# Mutating a minibinder against a SpoIIAA-like protein

The target is a bacterial SpoIIAA-like protein.

Target sequence: MLKHTLISPEGILILEPSAPLEAADFKAVAKDIDPYLADHDALSGVLVLAQAFPGWLNLEAAISHLQLIERYHQKIKKLAVVSDNGLLAELPTFAGHLLHPEVKHFSEDAYEDALSWLREAVTAGR

Starting binder: QSLKELFKALMRKIERLDDEELREVMKKHMKKMRKILEEDDDDEEKFEKLIEQFKEFLKDNFGLFKSPETQMLFWLMQITLIIQFGDERDQ

Predicted complex (target, then binder):
């Protein structure tokens, strides 16, 4: 289960995983962001608020997650991971070679700092 | 940071896996990925082949990922490789 909220017109997508991810979760995200991307070049940012990675429910979910990355990875300027989880805090290490998005980790009590950082992309065109 | 250094770092993480079966299939997967990257194809064709290789790997081996943490680690490893190829234009 993945709760998603698109903050428009800023183009900030908040993702809150709470149970194993399903293909329908990624489909619902795509359905909401496609209209925004029809009118804008990119999302300014994505914020993932998670205590843990809940896993994929099944193979279809894992394939759908990959397809979401394939479709949108060039369409996101920044990614903030807001978590106290040790594995999620390592995300910037793996993302350090990415052209897009720029990735940064924040502790759970730094949620507002994460939003402020994402908002830097709203006017910068990065 | 070069793609070569990324492959080396990923192989080190794979060698640390406790599950011998998962370790062996991951090593074979990385060798296939390296072969795709070394072919005399353009970058878009290589990207498409990489995506297909990742899909086939998941189809064949999803049952070997026994924990969410292992799934996340391998997802990050594979997606990083795909994105390195995916775009160099839109900084």

Every structure and binding outcome here comes from prediction rather than measurement.

## 1. L58E

Binder Leu58, in helix 3, rests against target Ala62 and Ile63. What verdict would you give L58E?

Very unfavourable; predicted binding falls far below the starting design, which remains the current lead. No reliable pose emerges, probably because a charge is costly on this nonpolar patch.

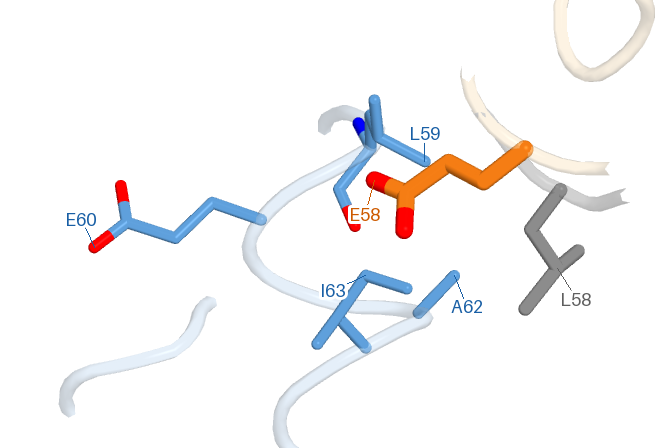
L58E overlaid on the earlier pose, old side chain gray and new orange, with target Leu59, Glu60, Ala62 and Ile63 blue. Only one of the repeated predictions is pictured each time, with dashes for its possible hydrogen bonds; the text counts only contacts that most of the models share.

## 2. Q1S

The binder's terminal Gln1 hydrogen-bonds to target His97. In which direction does Q1S push binding?

Nowhere; predicted binding stays put, as does the current lead. Ser1 makes no lasting contact, suggesting that the bond is dispensable.

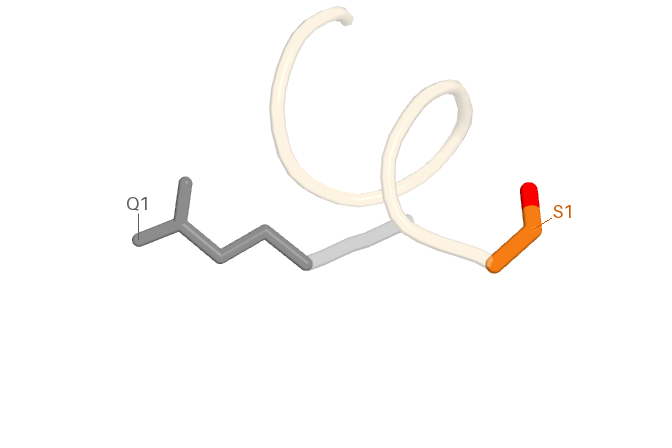
Q1S, with the old binder overlaid on the new pose.

## 3. K55R and Q78M

Binder Lys55 touches target Ile63 and Leu66, while Gln78, in binder helix 4, has no steady partner. Which binds more strongly, the K55R/Q78M candidate or the current lead?

The candidate is predicted stronger and becomes the current lead. Arg55 forms a salt bridge with target Glu70, and Met78 meets target Trp56 and Leu66. Charge pairing, added nonpolar packing or both could explain the gain.

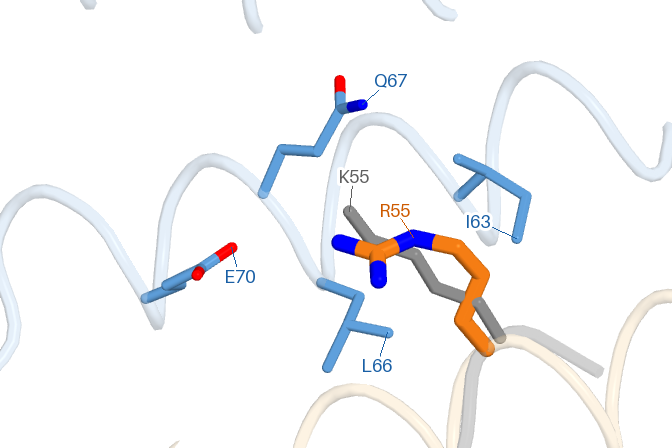
K55R with target Ile63, Leu66, Gln67 and Glu70.

## 4. F47Y and I51L

In binder helix 3, Phe47 touches target Glu70 and His73, and Ile51 touches Glu70. Does F47Y with I51L damage the interface?

Yes, predicted binding suffers badly, and both are dropped. Tyr47 hydrogen-bonds to target His73 but leaves Glu70, which Leu51 still touches. These modest changes hardly explain the loss.

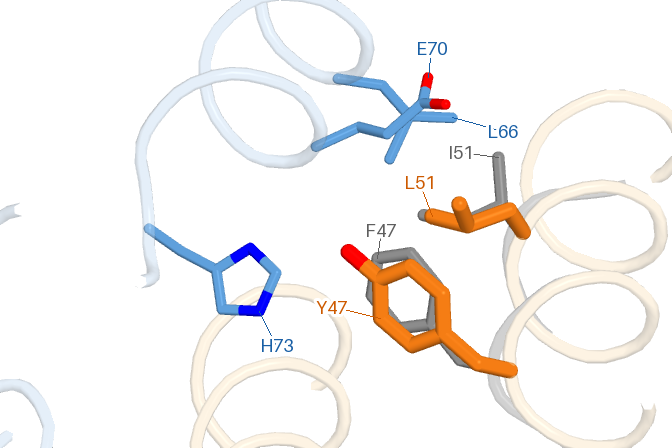
F47Y and I51L with target Leu66, Glu70 and His73.

## 5. F62H and P68I

Binder Phe62 nestles among target Trp56, Asn58, Leu59 and Ala62; binder Pro68 meets target Pro54. How does binding shift, if at all, with F62H and P68I?

It shifts sharply downward in the prediction, so neither is kept. His62 retains only target Leu59, and Ile68 meets target Phe53. A smaller, polar ring may fill the site poorly, though losing proline could also matter.

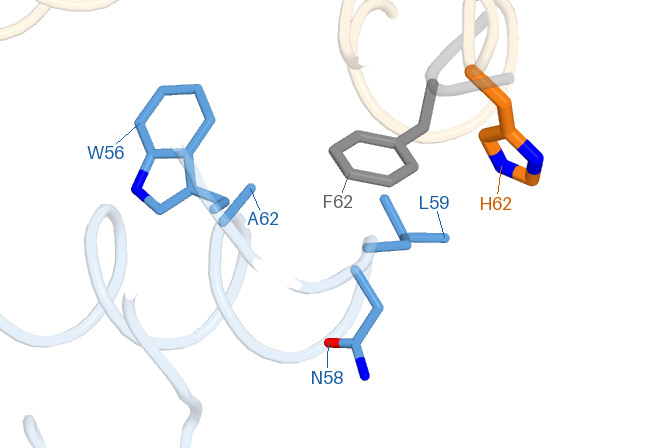
F62H with target Trp56, Asn58, Leu59 and Ala62.

## 6. L76M and I83N

In binder helix 4, Leu76 touches target Leu91 and Phe94, and Ile83 touches target Leu98. If L76M and I83N were made, would binding suffer?

No, it is predicted to hold steady, and the current lead stands. Met76 keeps both partners, while Asn83 keeps target Leu98 and adds His100. Methionine plausibly supplies similar nonpolar bulk to leucine.

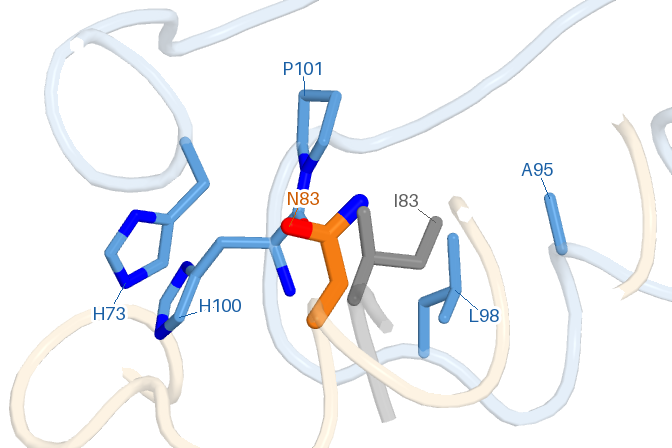
I83N with target His73, Ala95, Leu98, His100 and Pro101.

## 7. K13E and M72A

Binder Lys13 touches target Leu87 and Phe94 and forms a salt bridge with Glu90. Binder Met72 contacts target Phe53, Leu87 and Leu88. What is your verdict on K13E with M72A?

Neutral; computed binding is flat, and neither is adopted. Glu13 loses steady contact and Ala72 keeps only target Phe53, so neither the salt bridge nor methionine's bulk seems essential.

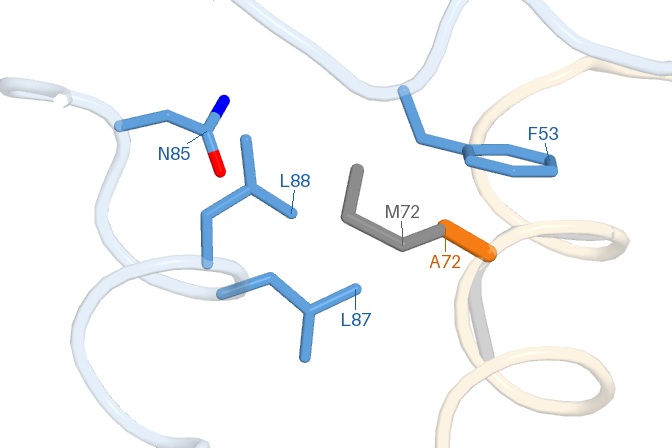
M72A with target Phe53, Asn85, Leu87 and Leu88.

## 8. I51V

Binder Ile51 lies against target Glu70. Which way does I51V push binding?

Neither way in the prediction, leaving the current lead unchanged. Val51 still reaches Glu70, so isoleucine's extra carbon appears unnecessary.

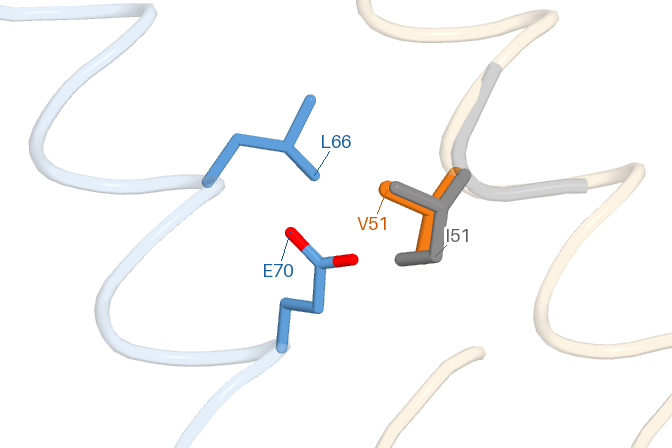
I51V with target Leu66 and Glu70.

## 9. F62D and Q71V

Binder Phe62 contacts target Trp56, Asn58, Leu59 and Ala62. Binder Gln71 touches target Phe53 and Trp56, hydrogen-bonding to the latter's backbone. Which binds more strongly, F62D/Q71V or the current lead?

The current lead, by a wide predicted margin, so it stays. The candidate cannot be placed reliably. Charge replacing an aromatic ring and valine's inability to make the side-chain hydrogen bond are both plausible causes.

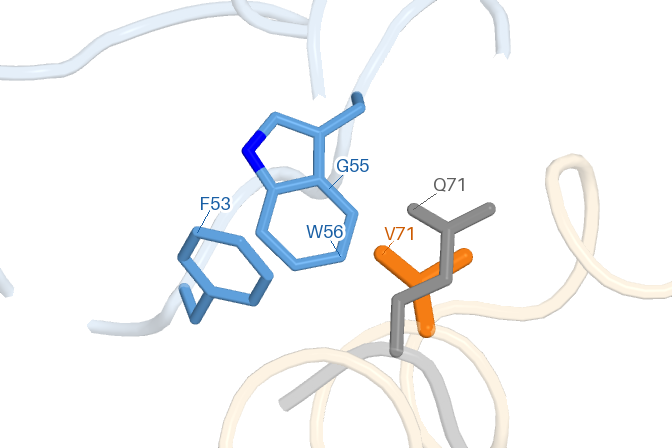
Q71V with target Phe53, Gly55 and Trp56.

## 10. L76V and I79L

Binder Leu76 touches target Leu91 and Phe94; binder Ile79 touches target Ile69. Does L76V with I79L harm the interface?

Yes, modelled binding suffers, and the pair is discarded. Val76 meets target Leu87 and Leu91, and Leu79 moves to Leu91. Binder positions 9, 13, 76 and 80 all lose target Phe94. Although binder Ile83 picks it up, poorer coverage of that ring may explain the decline.

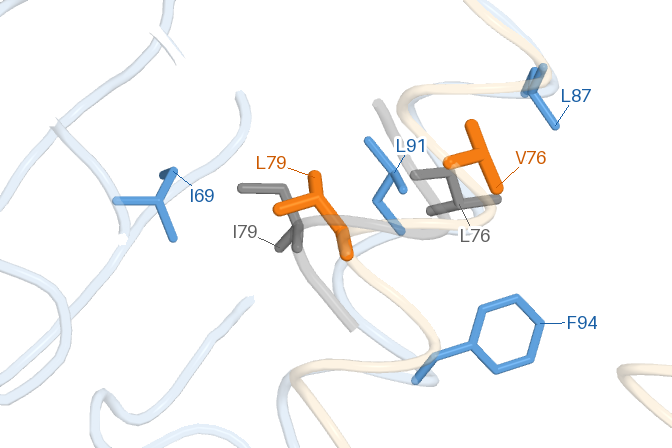
L76V and I79L with target Ile69, Leu87, Leu91 and Phe94.

## 11. K13Q and Q91N

Binder Lys13 contacts target Leu87, Glu90 and Phe94, while the binder's terminal Gln91 grazes target Leu99. How does binding shift, if at all, with K13Q and Q91N?

No shift is predicted, and neither is retained. Gln13 only brushes target Leu87, and Asn91 has no regular partner. The salt bridge to Glu90 again looks optional.

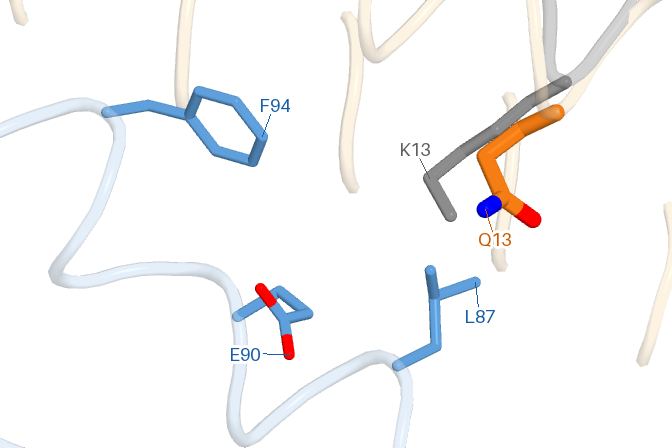
K13Q with target Leu87, Glu90 and Phe94.

## 12. L58Y and W75V

Binder Leu58 touches target Ala62 and Ile63; binder Trp75 touches target Phe53, Trp56 and Leu88. If L58Y and W75V were made, would binding suffer?

Yes, it is predicted to suffer greatly, and the candidate is dropped. No dependable pose emerges. Tyrosine might crowd its site or valine might leave a gap; this pair cannot separate the two.

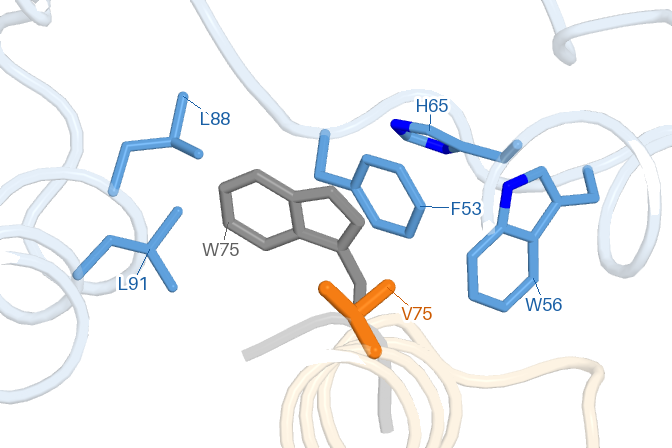
W75V with target Phe53, Trp56, His65, Leu88 and Leu91.

## 13. A9M and M72E

Ala9, in binder helix 1, touches target Phe94; binder Met72 touches target Phe53, Leu87 and Leu88. What verdict would you give A9M with M72E?

Favourable; predicted binding goes up, making this the current lead. Met9 spans target Thr93 and Phe94. Glu72 stays against target Phe53 and Leu87 and hydrogen-bonds to the backbone of Leu88, near a helix start where free amide groups can suit a carboxylate. Either mutation could be responsible.

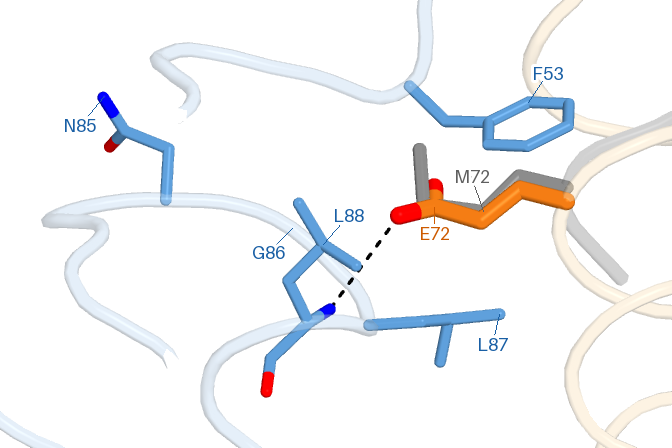
M72E with target Phe53, Asn85, Gly86, Leu87 and Leu88.

## 14. W75V

Trp75, in binder helix 4, sits against target Phe53, Trp56 and Leu88. In which direction does W75V alone push binding?

Upward in the prediction, and this candidate becomes the current lead. Val75 keeps those partners and adds target His65, while binder Leu58 gains target Trp56 and binder Pro68 gains target Phe53. The smaller side chain may let the surfaces settle closer. This points to L58Y as the problem in candidate 12, although the background has since changed.

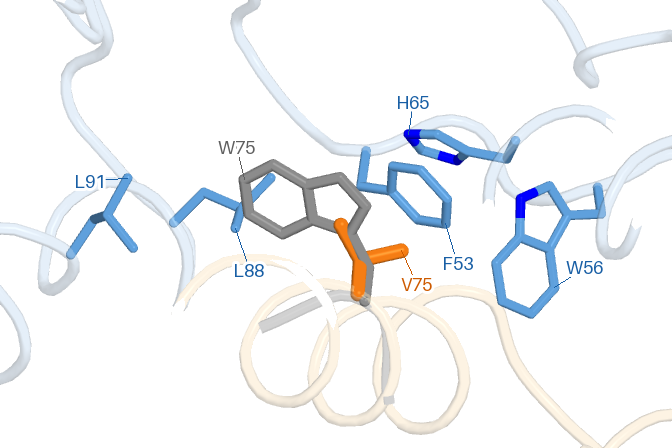
W75V with target Phe53, Trp56, His65, Leu88 and Leu91.

## 15. Q71L and D87W

Binder Gln71 hydrogen-bonds to the target backbone at Trp56. Binder Asp87 does likewise at Leu99 and His100, and touches target Leu98. Which binds more strongly, Q71L/D87W or the current lead?

The current lead is predicted far stronger and stays. Leu71 touches target Phe53 and Trp56 without the bond; Trp87 meets target Gln74 and His100, bonding only to His100. Added nonpolar contact apparently cannot replace the lost hydrogen bonds, though neither mutation is isolated.

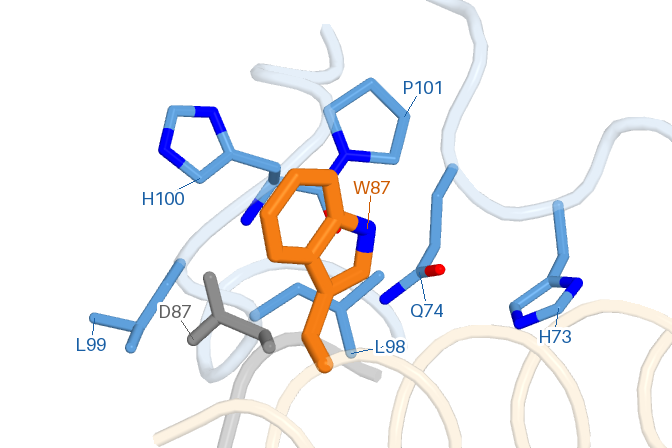
D87W with target His73, Gln74, Leu98, Leu99, His100 and Pro101.

## 16. P68N and I79V

Binder Pro68 lies along target Phe53, Pro54 and Gly55; binder Ile79 touches target Ile69 and Leu91. Does P68N with I79V damage the interface?

No, predicted binding holds, and the current lead is unchanged. Asn68 touches target Gly55 and hydrogen-bonds to the Pro54 backbone, perhaps offsetting lost packing. Val79 keeps both partners.

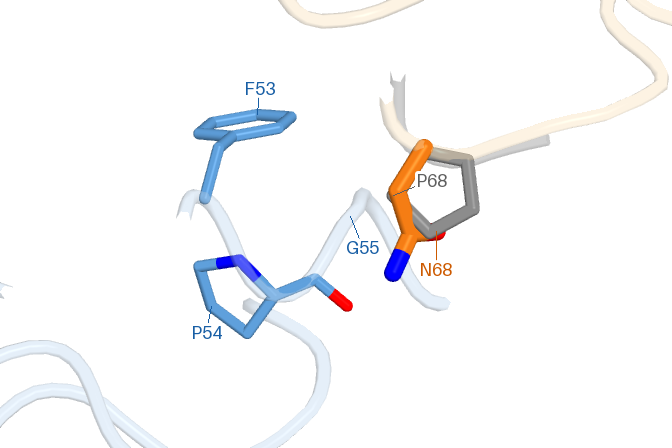
P68N with target Phe53, Pro54 and Gly55.

## 17. R89G

Arg89, late in binder helix 4, has no persistent target contact. How does binding shift, if at all, with R89G?

It does not shift in the prediction, so arginine stays. Gly89 merely grazes target His100, consistent with a peripheral position.

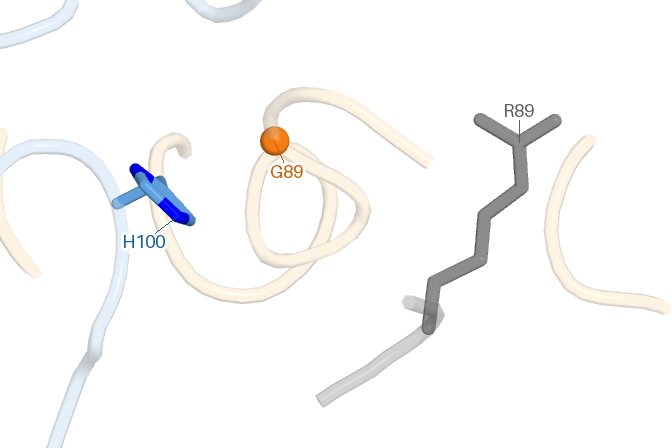
R89G with target His100, the old binder overlaid on the new pose.

## 18. F54L and I79V

Binder Phe54 touches target Leu66; binder Ile79 touches target Ile69 and Leu91. Would binding suffer with F54L and I79V?

No, it is expected to hold steady, and neither is carried forward. Leu54 keeps target Leu66, Val79 keeps only target Leu91, and binder Met78 loses target Trp56. Smaller nonpolar residues seem adequate here.

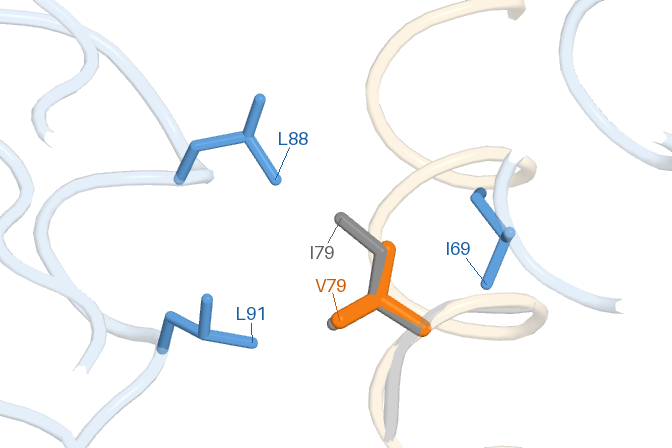
I79V with target Ile69, Leu88 and Leu91.

## 19. R89V

Binder Arg89 still lacks a steady target partner. What is your verdict on R89V?

Neutral; predicted binding is flat, and the current lead stands. Val89 finds no partner either, which probably explains the indifference.

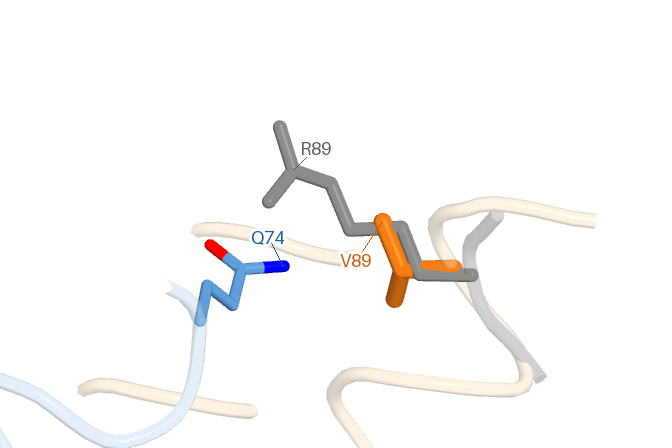
R89V with target Gln74.

## What this target wants from a binder

Candidate 14 is the best overall, carrying A9M, K55R, M72E, W75V and Q78M. Its predicted binding is far better than the start's, and its interface is modelled with confidence.

Final binder: QSLKELFKMLMRKIERLDDEELREVMKKHMKKMRKILEEDDDDEEKFEKLIEQFREFLKDNFGLFKSPETQELFVLMMITLIIQFGDERDQ

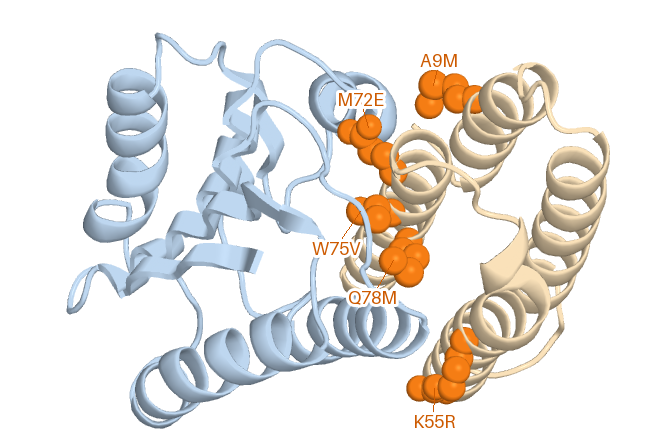
The final complex, target pale blue and binder pale orange, with side chains that differ from the start as orange spheres.

The predictions favour a largely nonpolar face on binder helices 3 and 4. Leu58 and Phe62 cover the target around Trp56 and Ala62, and compact valine suits position 75 better than tryptophan, the only gain traced to a single mutation. Binder Met78 reaches target Trp56, Leu66 and Ile69, while binder Met9 and Leu76 cover target Phe94.

Around that face, they favour polar side chains that bond to the target's backbone: Gln71 to Trp56, Glu72 to Leu87 and Leu88, and Asp87 to Leu99 and His100. Salt bridges look less important, since binder Lys13 is replaceable and Arg55 is not among the final contacts. Binder positions 1, 89 and 91 tolerate the changes tried, and 51, 54 and 79 accept smaller nonpolar residues.

The predictions argue against a negative charge at binder position 58. On the evidence of paired mutations, they also discourage tyrosine there, polar residues at 62, nonpolar replacements at 71 and 87, F47Y with I51L, and changes that uncover target Phe94.